Mutational analysis of a nanobody designed against a bacterial VOC domain-containing protein

The target is a bacterial VOC domain-containing protein, with the sequence: MRNDIGLTHVALAAKNIDSSIDFYRRYANMHIMHERIDKEIDKRVVWLSDKTRPFVLVLVQSQNPTPILGPFAHLGVGCKDKAEVDQLCMQAKQEGILAKDATDSGYPVGYWAFIHDPDGHVLEVSYGQEIGLTVQNTEI

The starting nanobody, numbered sequentially along the chain, is: EVQLVESGGGVVQPGGSLRLSCVASRITLSDSVIAWYRQTPGNQRDWLATIFISGLLNYADSVKGRFTVSRDNAKNTVYLQMNSLRPEDTALYYCRDLNNGYWGQGTLVTVSS

Modelled complex:
């Protein structure tokens, strides 16, 4: 059955898709859902998902992956608790890819950090933003 | 087998400069996230700097402003330019390919008067 209504994806340019797949698996619990060589652009394309919703991160191979997502244009993923944010930050620090260490800004910003993917795209990891409840409870 | 080889270490006086090189075989460094670390005896390796695939640079606070990373794709080489060296910069310096986890053998830098 076809149910692709609403926001289904964001696409990022990536120079080395295999490096990006590994990063999003380790920092965002994402796994390959689809891969191909796209006929129109003759570039590798990969879809990643954490299977929490009908949404994919699309990686498109590019020799020059610009623009890079900065701190004011980033992806965000939610963690189960503050401890998971801390664990990801420790791992990112050891790997030298931590962009902003965990900060407790309180609701609705929450407990959050920034991590760079292999191309430098910013990923936010966070806890305590209450996005699910806010969306559920907000009337349009 | 992938090999990373660091070079350019040596003995230098405080305030001096050195440029370290990291050369790779069997991988293209511009397709990898490359980081520099250093280690003193009895301690963990400390992260110093990272060059991302896009060319974005990230530095530890302890070296920001003194150390600079660059990459020469034609030579498949990443450099660490170290300026204003201090005795506490004395360490074994490593490059690492973060995508695959490979380490080099290290190059020794000694800063002494």
């Amino acid at each position: 059955m076809r149910n692709d209504i609403g926001l289904t994806h964001v696409a990022l340019a990536a120079k080395n898709i295999d490096s990006s797949i590994d990063f999003y698996r380790r920092y965002a619990n994402m796994h390959i859902m689809h891969e191909r060589i796209d006929k129109e652009i003759d570039k590798r394309v990969v879809w990643l998902s954490d299977k929490t919703r009908p949404f994919v991160l699309v990686l498109v191979q590019s020799q020059n992956p610009t623009p890079i997502l900065g701190p004011f244009a980033h992806l965000g993923v939610g963690c189960k608790d503050k401890a998971e944010v801390d664990q990801l930050c420790m791992q990112a620090k050891q790997e030298g890819i931590l962009a902003k260490d965990a900060t407790d800004s309180g609701y609705p910003v929450g407990y959050w950090a920034f991590i760079h993917d292999p191309d430098g795209h910013v990923l936010e990891v966070s806890y305590g933003q209450e996005i699910g409840l806010t969306v559920q409870n907000t009337e349009i | 087998e992938v090999q990373l080889v660091e070079s350019g270490g040596g003995v230098v006086q405080p305030g001096g400069s050195l440029r370290l090189s990291c050369v790779a075989s069997r991988i293209t460094l511009s397709d990898s996230v490359i980081a520099w670390y250093r280690q003193t005896p009895g301690n963990q390796r400390d992260w110093l700097a990272t060059i991302f695939i896009s060319g974005l640079l990230n530095y530890a606070d302890s070296v920001k402003g003194r150390f600079t990373v660059s990459r020469d794709n034609a030579k498949n080489t990443v450099y660490l330019q170290m300026n204003s060296l201090r005795p506490e910069d004395t360490a074994l310096y490593y490059c690492r390919d973060l995508n695959n986890g490979y380490w080099g053998q290290g190059t020794l830098v000694t800063v002494s008067s």

All structures and effects on binding described here are computational predictions, not measurements.

The first candidate carries p.Ile53Thr/p.Asn99Pro. In the binder's CDR2, Ile53 rests against target Lys15 and Pro118 and shares a main-chain hydrogen bond with the latter, while Asn99 in CDR3 touches and hydrogen bonds to target Ser19. With these mutations, the predicted association seems to improve, and the candidate becomes the running best. Thr53 gives up packing against Pro118 but keeps the main-chain bond and adds a hydrogen bond to target Asp119, whereas Pro99 only leans on Ser19. A hydroxyl plausibly suits the neighbouring aspartate, although this comparison cannot separate the two mutations.

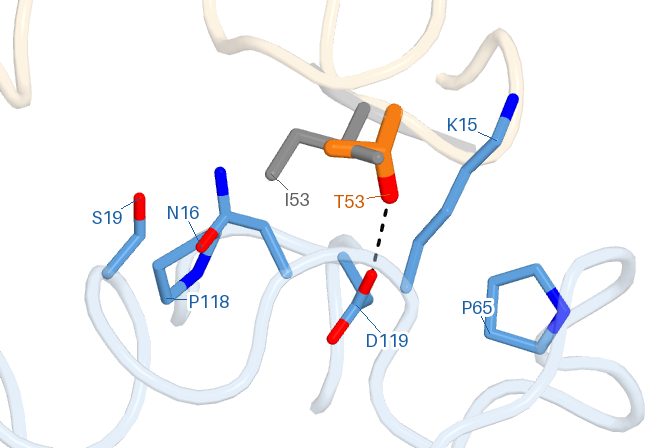
Close-up of p.Ile53Thr, with the old side chain in gray, the new one in orange, and target residues including Lys15, Pro118 and Asp119 in blue. The close-ups each come from a single predicted structure, whose polar contacts are dashed; some don't hold up in repeat predictions, and the text doesn't count them.

The second candidate introduces p.Phe52Tyr in CDR2, where the phenyl ring lies among target Ile97, His116, Asp117, Pro118 and Gly120. Carrying this mutation, the nanobody is predicted to be a far weaker binder than the running best. It can no longer be placed reliably on the target, which suggests that this closely surrounded site cannot accommodate an added hydroxyl.

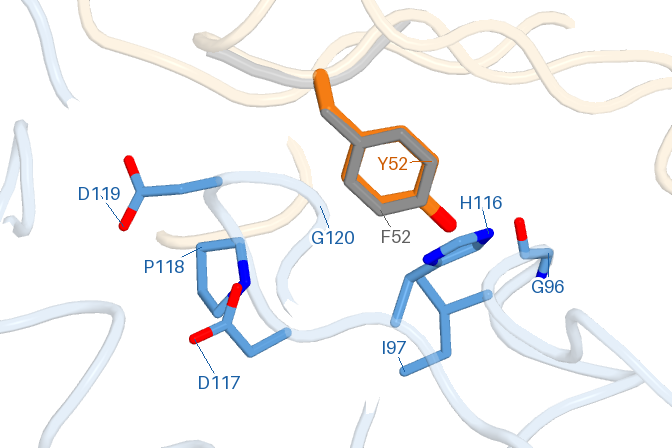
The p.Phe52Tyr variant laid onto the earlier pose, beside target Ile97, His116 and Pro118.

The third candidate, p.Thr53Ile, replaces the threonine that contacts target Lys15, Pro118 and Asp119. As a result, computed affinity decreases, and Thr53 stays. Isoleucine regains its packing against Pro118, and contacts from binder Ser54 and Leu98 return, but the hydrogen bond from position 53 to Asp119 disappears. Since binder Pro99 is unchanged, the comparison isolates the threonine, whose polar interaction appears to outweigh the extra packing.

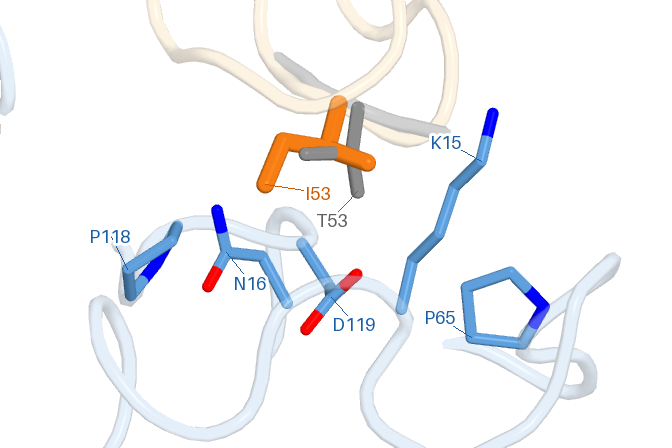
Mutation p.Thr53Ile beside target Lys15, Pro118 and Asp119.

In the fourth candidate, p.Asn58Thr alters a CDR2 residue that hydrogen bonds to the backbone of target Gly96 and Leu98. So modified, the nanobody is expected to bind about as before, and the running best is unchanged. Thr58 only grazes target Gly96 and His116, so the asparagine's bonds probably contribute little net stability.

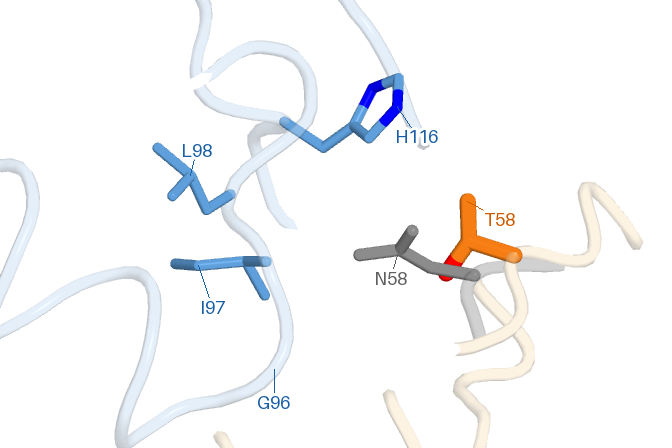
Mutation p.Asn58Thr with target Gly96, Leu98 and His116.

The fifth candidate carries p.Ser30Phe/p.Leu98Phe. Binder Ser30, in CDR1, forms a backbone hydrogen bond to target Lys15, and binder Leu98, in CDR3, makes only glancing contact with target Glu95 and Ile97. With this pair, the modelled association seems to deteriorate, and neither mutation is kept. Phe30 retains the backbone bond and lies against Lys15, Phe98 meets Glu95, and binder Asn58 loses its bond to target Gly96. Hydrophobic rings may be poor partners for these charged residues, though either mutation could be responsible.

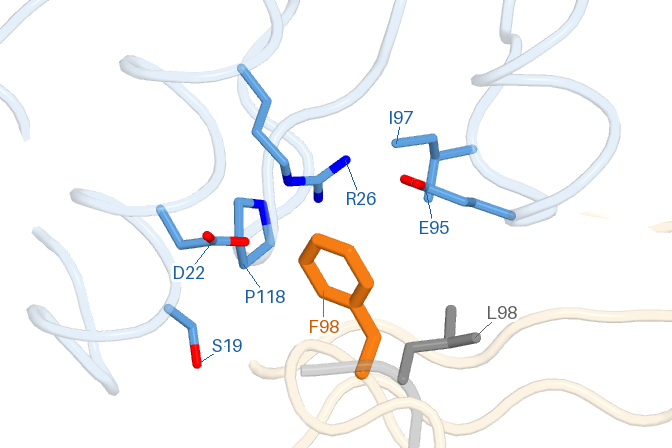
Mutation p.Leu98Phe near target Arg26, Glu95 and Ile97.

The sixth candidate, p.Asp31Asn, changes the CDR1 residue that forms a salt bridge with target Lys15 and a backbone hydrogen bond to target Asn16. Carrying the amide, the nanobody is expected to be a much weaker binder than the running best. No dependable binding arrangement emerges. Asparagine is nearly the same size as aspartate but neutral, so the loss of the charge paired with Lys15 is the likely cause.

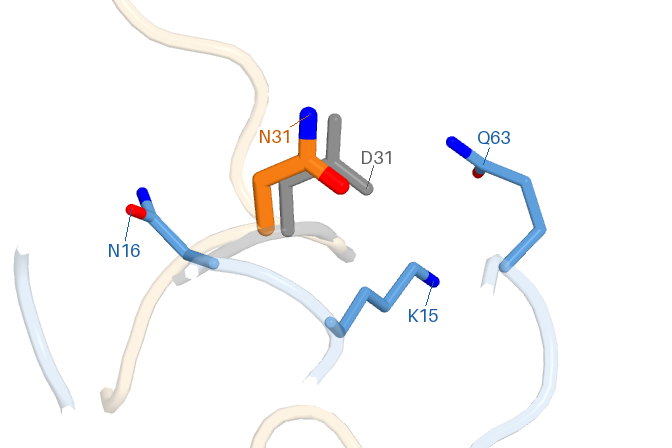
Mutation p.Asp31Asn with target Lys15, Asn16 and Gln63.

The seventh candidate brings p.Ser54His/p.Leu56Ala into CDR2. Ser54 touches target Ile68 and hydrogen bonds to the backbone of target Asp119, while Leu56 covers target His116 and Gly120. As a result of these mutations, predicted affinity decreases sharply, and both are discarded. The complex is too uncertain for new contacts to be assigned. Crowding by the imidazole, loss of the leucine's packing, or both could be at fault.

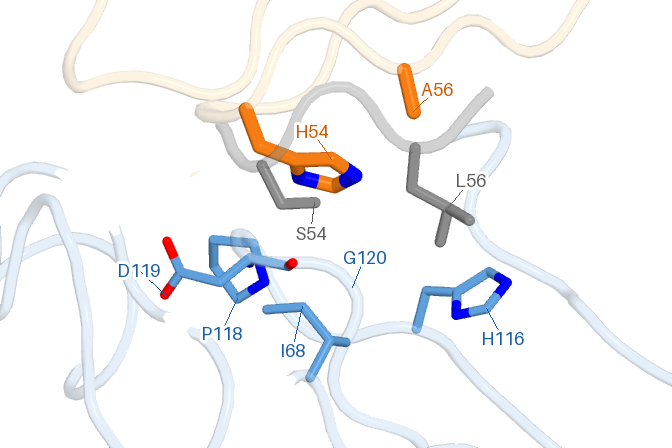
Mutations p.Ser54His/p.Leu56Ala beside target Ile68, His116, Asp119 and Gly120.

In the eighth candidate, p.Ser32Tyr enlarges a CDR1 residue that has no consistent contact with the target. The nanobody is now predicted to bind more readily, and this becomes the running best. Tyr32 merely brushes target Asn16 and Ser19. Elsewhere, binder Ser30 gains a hydrogen bond to target Lys15, binder Thr53 gains one to the backbone of target Pro118, and binder Leu98 settles against target Glu95, while binder Asn58 and Pro99 lose their respective interactions with target Gly96 and Ser19. The ring may therefore act indirectly, by adjusting how the loops sit.

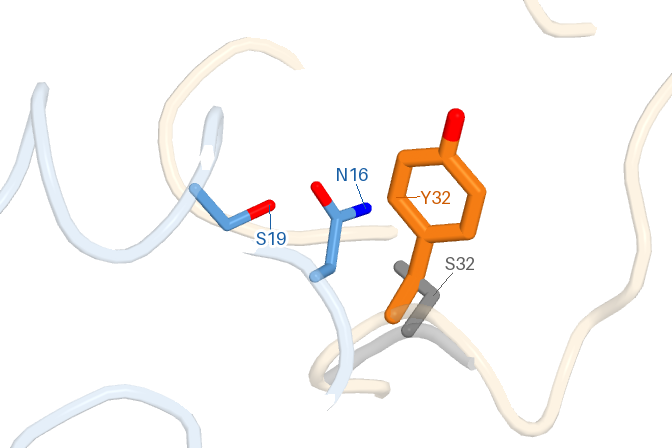
Mutation p.Ser32Tyr with target Asn16 and Ser19.

The ninth candidate carries p.Thr53Ser/p.Leu56Phe. Thr53 rests on target Lys15 and hydrogen bonds to target Pro118 and Asp119, and Leu56 lies over target His116 and Gly120. With these mutations, the computed association seems to deteriorate severely, and the running best stands. The binder's position is left unresolved. Serine keeps the hydroxyl but lacks a methyl group that may orient it, and phenylalanine may be too bulky, but their effects cannot be told apart.

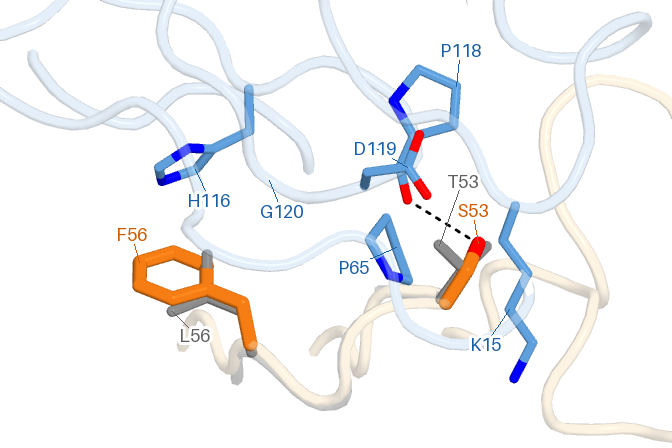
Mutations p.Thr53Ser/p.Leu56Phe near target Lys15, His116, Pro118 and Asp119.

The tenth candidate, p.Ser30Asn/p.Ser54Tyr, replaces one serine bonded to target Lys15 and another that contacts target Ile68 and the Asp119 backbone. Carrying both mutations, the nanobody is predicted to be a far weaker binder than the running best. It adopts no well-defined orientation on the target. A large ring at binder position 54 is again a suspect, although Asn30 may also contribute.

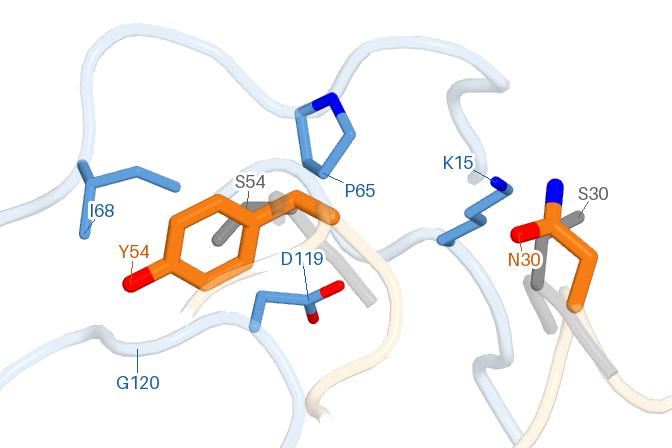
Mutations p.Ser30Asn/p.Ser54Tyr with target Lys15, Ile68 and Asp119.

The eleventh candidate applies p.Asn58Thr to the Tyr32 background, in which Asn58 hydrogen bonds to the backbone of target Leu98. After this mutation, predicted affinity roughly holds, and the running best is retained. The shorter threonine loses the bond and just skims target Gly96 and His116, reinforcing the inference that this interaction is dispensable.

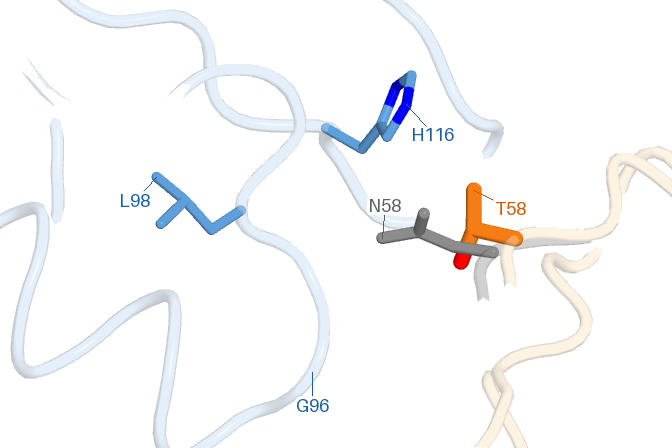
Mutation p.Asn58Thr beside target Gly96, Leu98 and His116.

In the twelfth candidate, p.Thr50Asn/p.Asn58Tyr changes CDR2 residues that hydrogen bond to the target backbone at Gly96 and Leu98, respectively. The nanobody is now expected to bind far less readily, and the pair is dropped. Yet Asn50 bonds to the backbone of target Glu95 and Gly96, and Tyr58 both bonds to and lies against target Leu98 and Ala99. Binder Leu56 does lose its contact with target His116, but the contacts as a whole do not explain so large a decline.

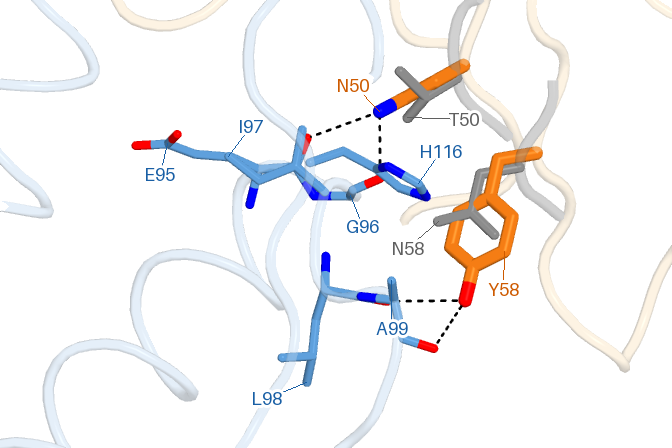
Mutations p.Thr50Asn/p.Asn58Tyr along target Glu95, Gly96, Leu98 and Ala99.

The thirteenth candidate carries p.Asn58Thr/p.Leu98His. Binder Asn58 bonds to the backbone of target Leu98, while the binder's own Leu98 rests against target Glu95. With these mutations, the predicted association seems to improve, and both pass into the running best. Thr58 makes only marginal contact, His98 stays against Glu95, and binder Phe52 gains contact with target Asp119. Because p.Asn58Thr alone makes little difference on this background, the histidine probably supplies the gain, possibly in concert with Thr58. A polar ring may suit the surroundings of a glutamate better than leucine does.

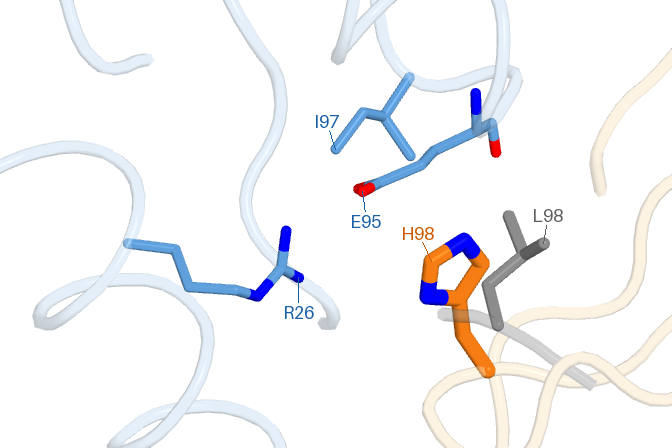
Mutation p.Leu98His with target Arg26, Glu95 and Ile97.

The fourteenth candidate, p.Phe52Tyr/p.Ser54Arg, alters the ring seated among target Ile97, His116 and Pro118 to Gly120, together with the serine beside target Ile68 and Asp119. Carrying this pair, the nanobody is computed to be a much weaker binder than the running best. No trustworthy complex is obtained. Tyr52 is damaging by itself on an earlier background and could account for the result, leaving the arginine's share unknown.

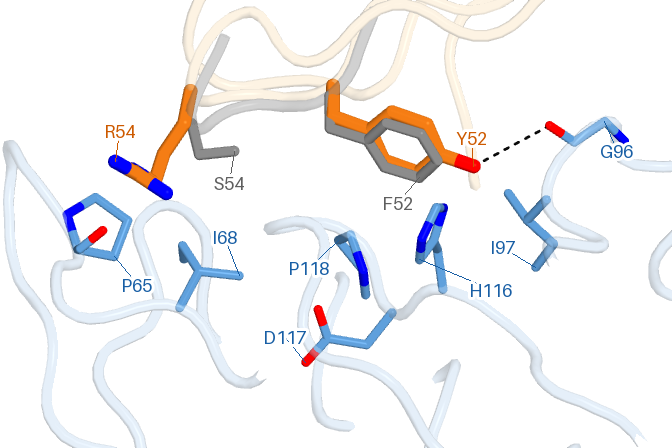
Mutations p.Phe52Tyr/p.Ser54Arg near target Ile68, Ile97, His116 and Pro118.

In the fifteenth candidate, p.Ser54Leu alone replaces the serine that touches target Ile68 and bonds to the Asp119 backbone. As a result, modelled affinity decreases steeply, and serine is kept. Leu54 reaches target Pro65 and Ile68 but cannot make the hydrogen bond. Binder Phe52 also loses contact with target Asp119 and Gly120, and binder Ser30 loses a bond to target Lys15, although binder Pro99 gains contact with target Ser19 and Asp22. The larger side chain seems to shift the binder away from its central interactions.

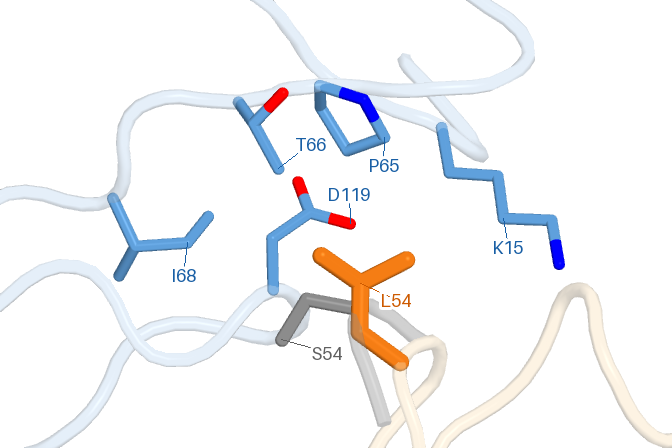
Mutation p.Ser54Leu with target Pro65, Ile68 and Asp119.

The sixteenth candidate, p.Ser54Glu, puts an acidic residue in place of the same serine beside target Ile68 and Asp119. The nanobody is now predicted to bind far less readily, and the mutation is not retained. Its placement is too doubtful to reveal new contacts. Repulsion from Asp119 may contribute, but extra bulk and the loss of a closely placed hydroxyl would fit every replacement tried here.

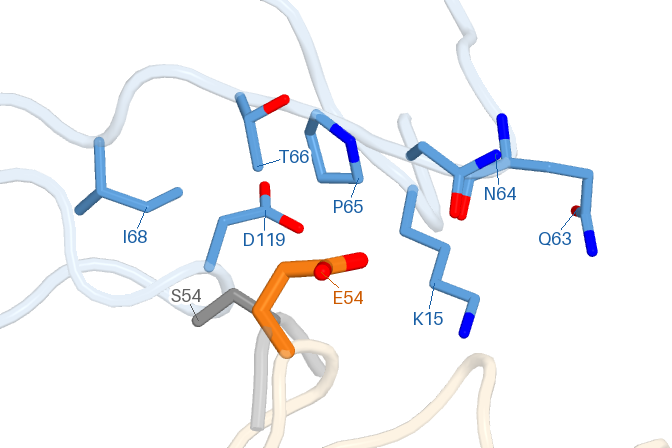
Mutation p.Ser54Glu beside target Lys15, Pro65, Ile68 and Asp119.

The seventeenth candidate carries p.His98Lys, at the CDR3 residue lying against target Glu95. With this mutation, the predicted association seems to hold, and the running best keeps its histidine. Lys98 makes no persistent contact with the target, while binder Leu56 gains one with target Ile68. Touching Glu95 thus appears unnecessary, and the advantage at binder position 98 may lie in exchanging a hydrophobic side chain for a polar one.

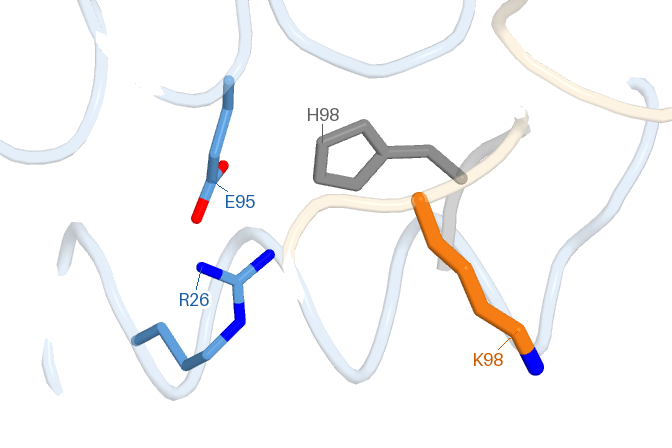
Mutation p.His98Lys with target Arg26 and Glu95.

The best design overall is the thirteenth candidate, which differs from the start by p.Ser32Tyr/p.Ile53Thr/p.Asn58Thr/p.Leu98His/p.Asn99Pro. Its interface is modelled with confidence, and it is predicted to bind far better than the starting nanobody.

Its sequence is: EVQLVESGGGVVQPGGSLRLSCVASRITLSDYVIAWYRQTPGNQRDWLATIFTSGLLTYADSVKGRFTVSRDNAKNTVYLQMNSLRPEDTALYYCRDHPNGYWGQGTLVTVSS

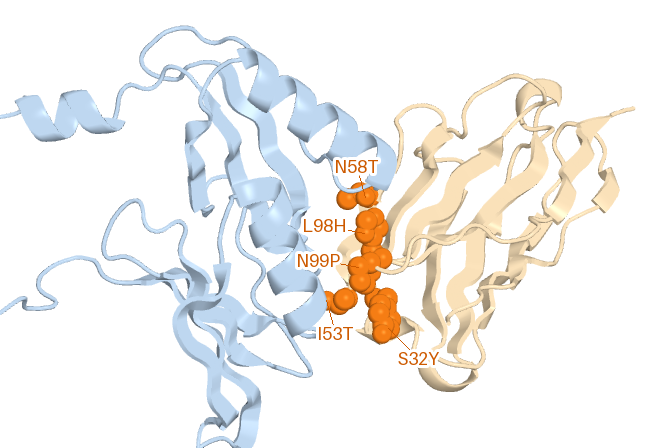
The whole final complex, with the target in pale blue, the binder in pale orange and the side chains that differ from the start as orange spheres.

Taken together, the predictions favor a binder whose CDR2 fits closely against the target segment from His116 to Gly120 and whose CDR1 engages target Lys15. On the binder, this calls for an unsubstituted phenyl ring at position 52, a threonine at 53 to bond with target Asp119, a small serine at 54 to reach that residue's backbone, and a negatively charged aspartate at 31. Binder Val33, Tyr37, Trp47, Thr50 and Leu56 supply supporting contacts, although none is varied alone. At the margins of the binder's interface, the predictions favor tyrosine at 32 and histidine or lysine at 98, and they accept asparagine or threonine at 58; the separate value of Pro99 is unknown. They argue against adding a hydroxyl at 52, returning to isoleucine at 53, enlarging 54 or neutralizing 31. Additional contacts from larger side chains do not in themselves bring better predicted binding to this target.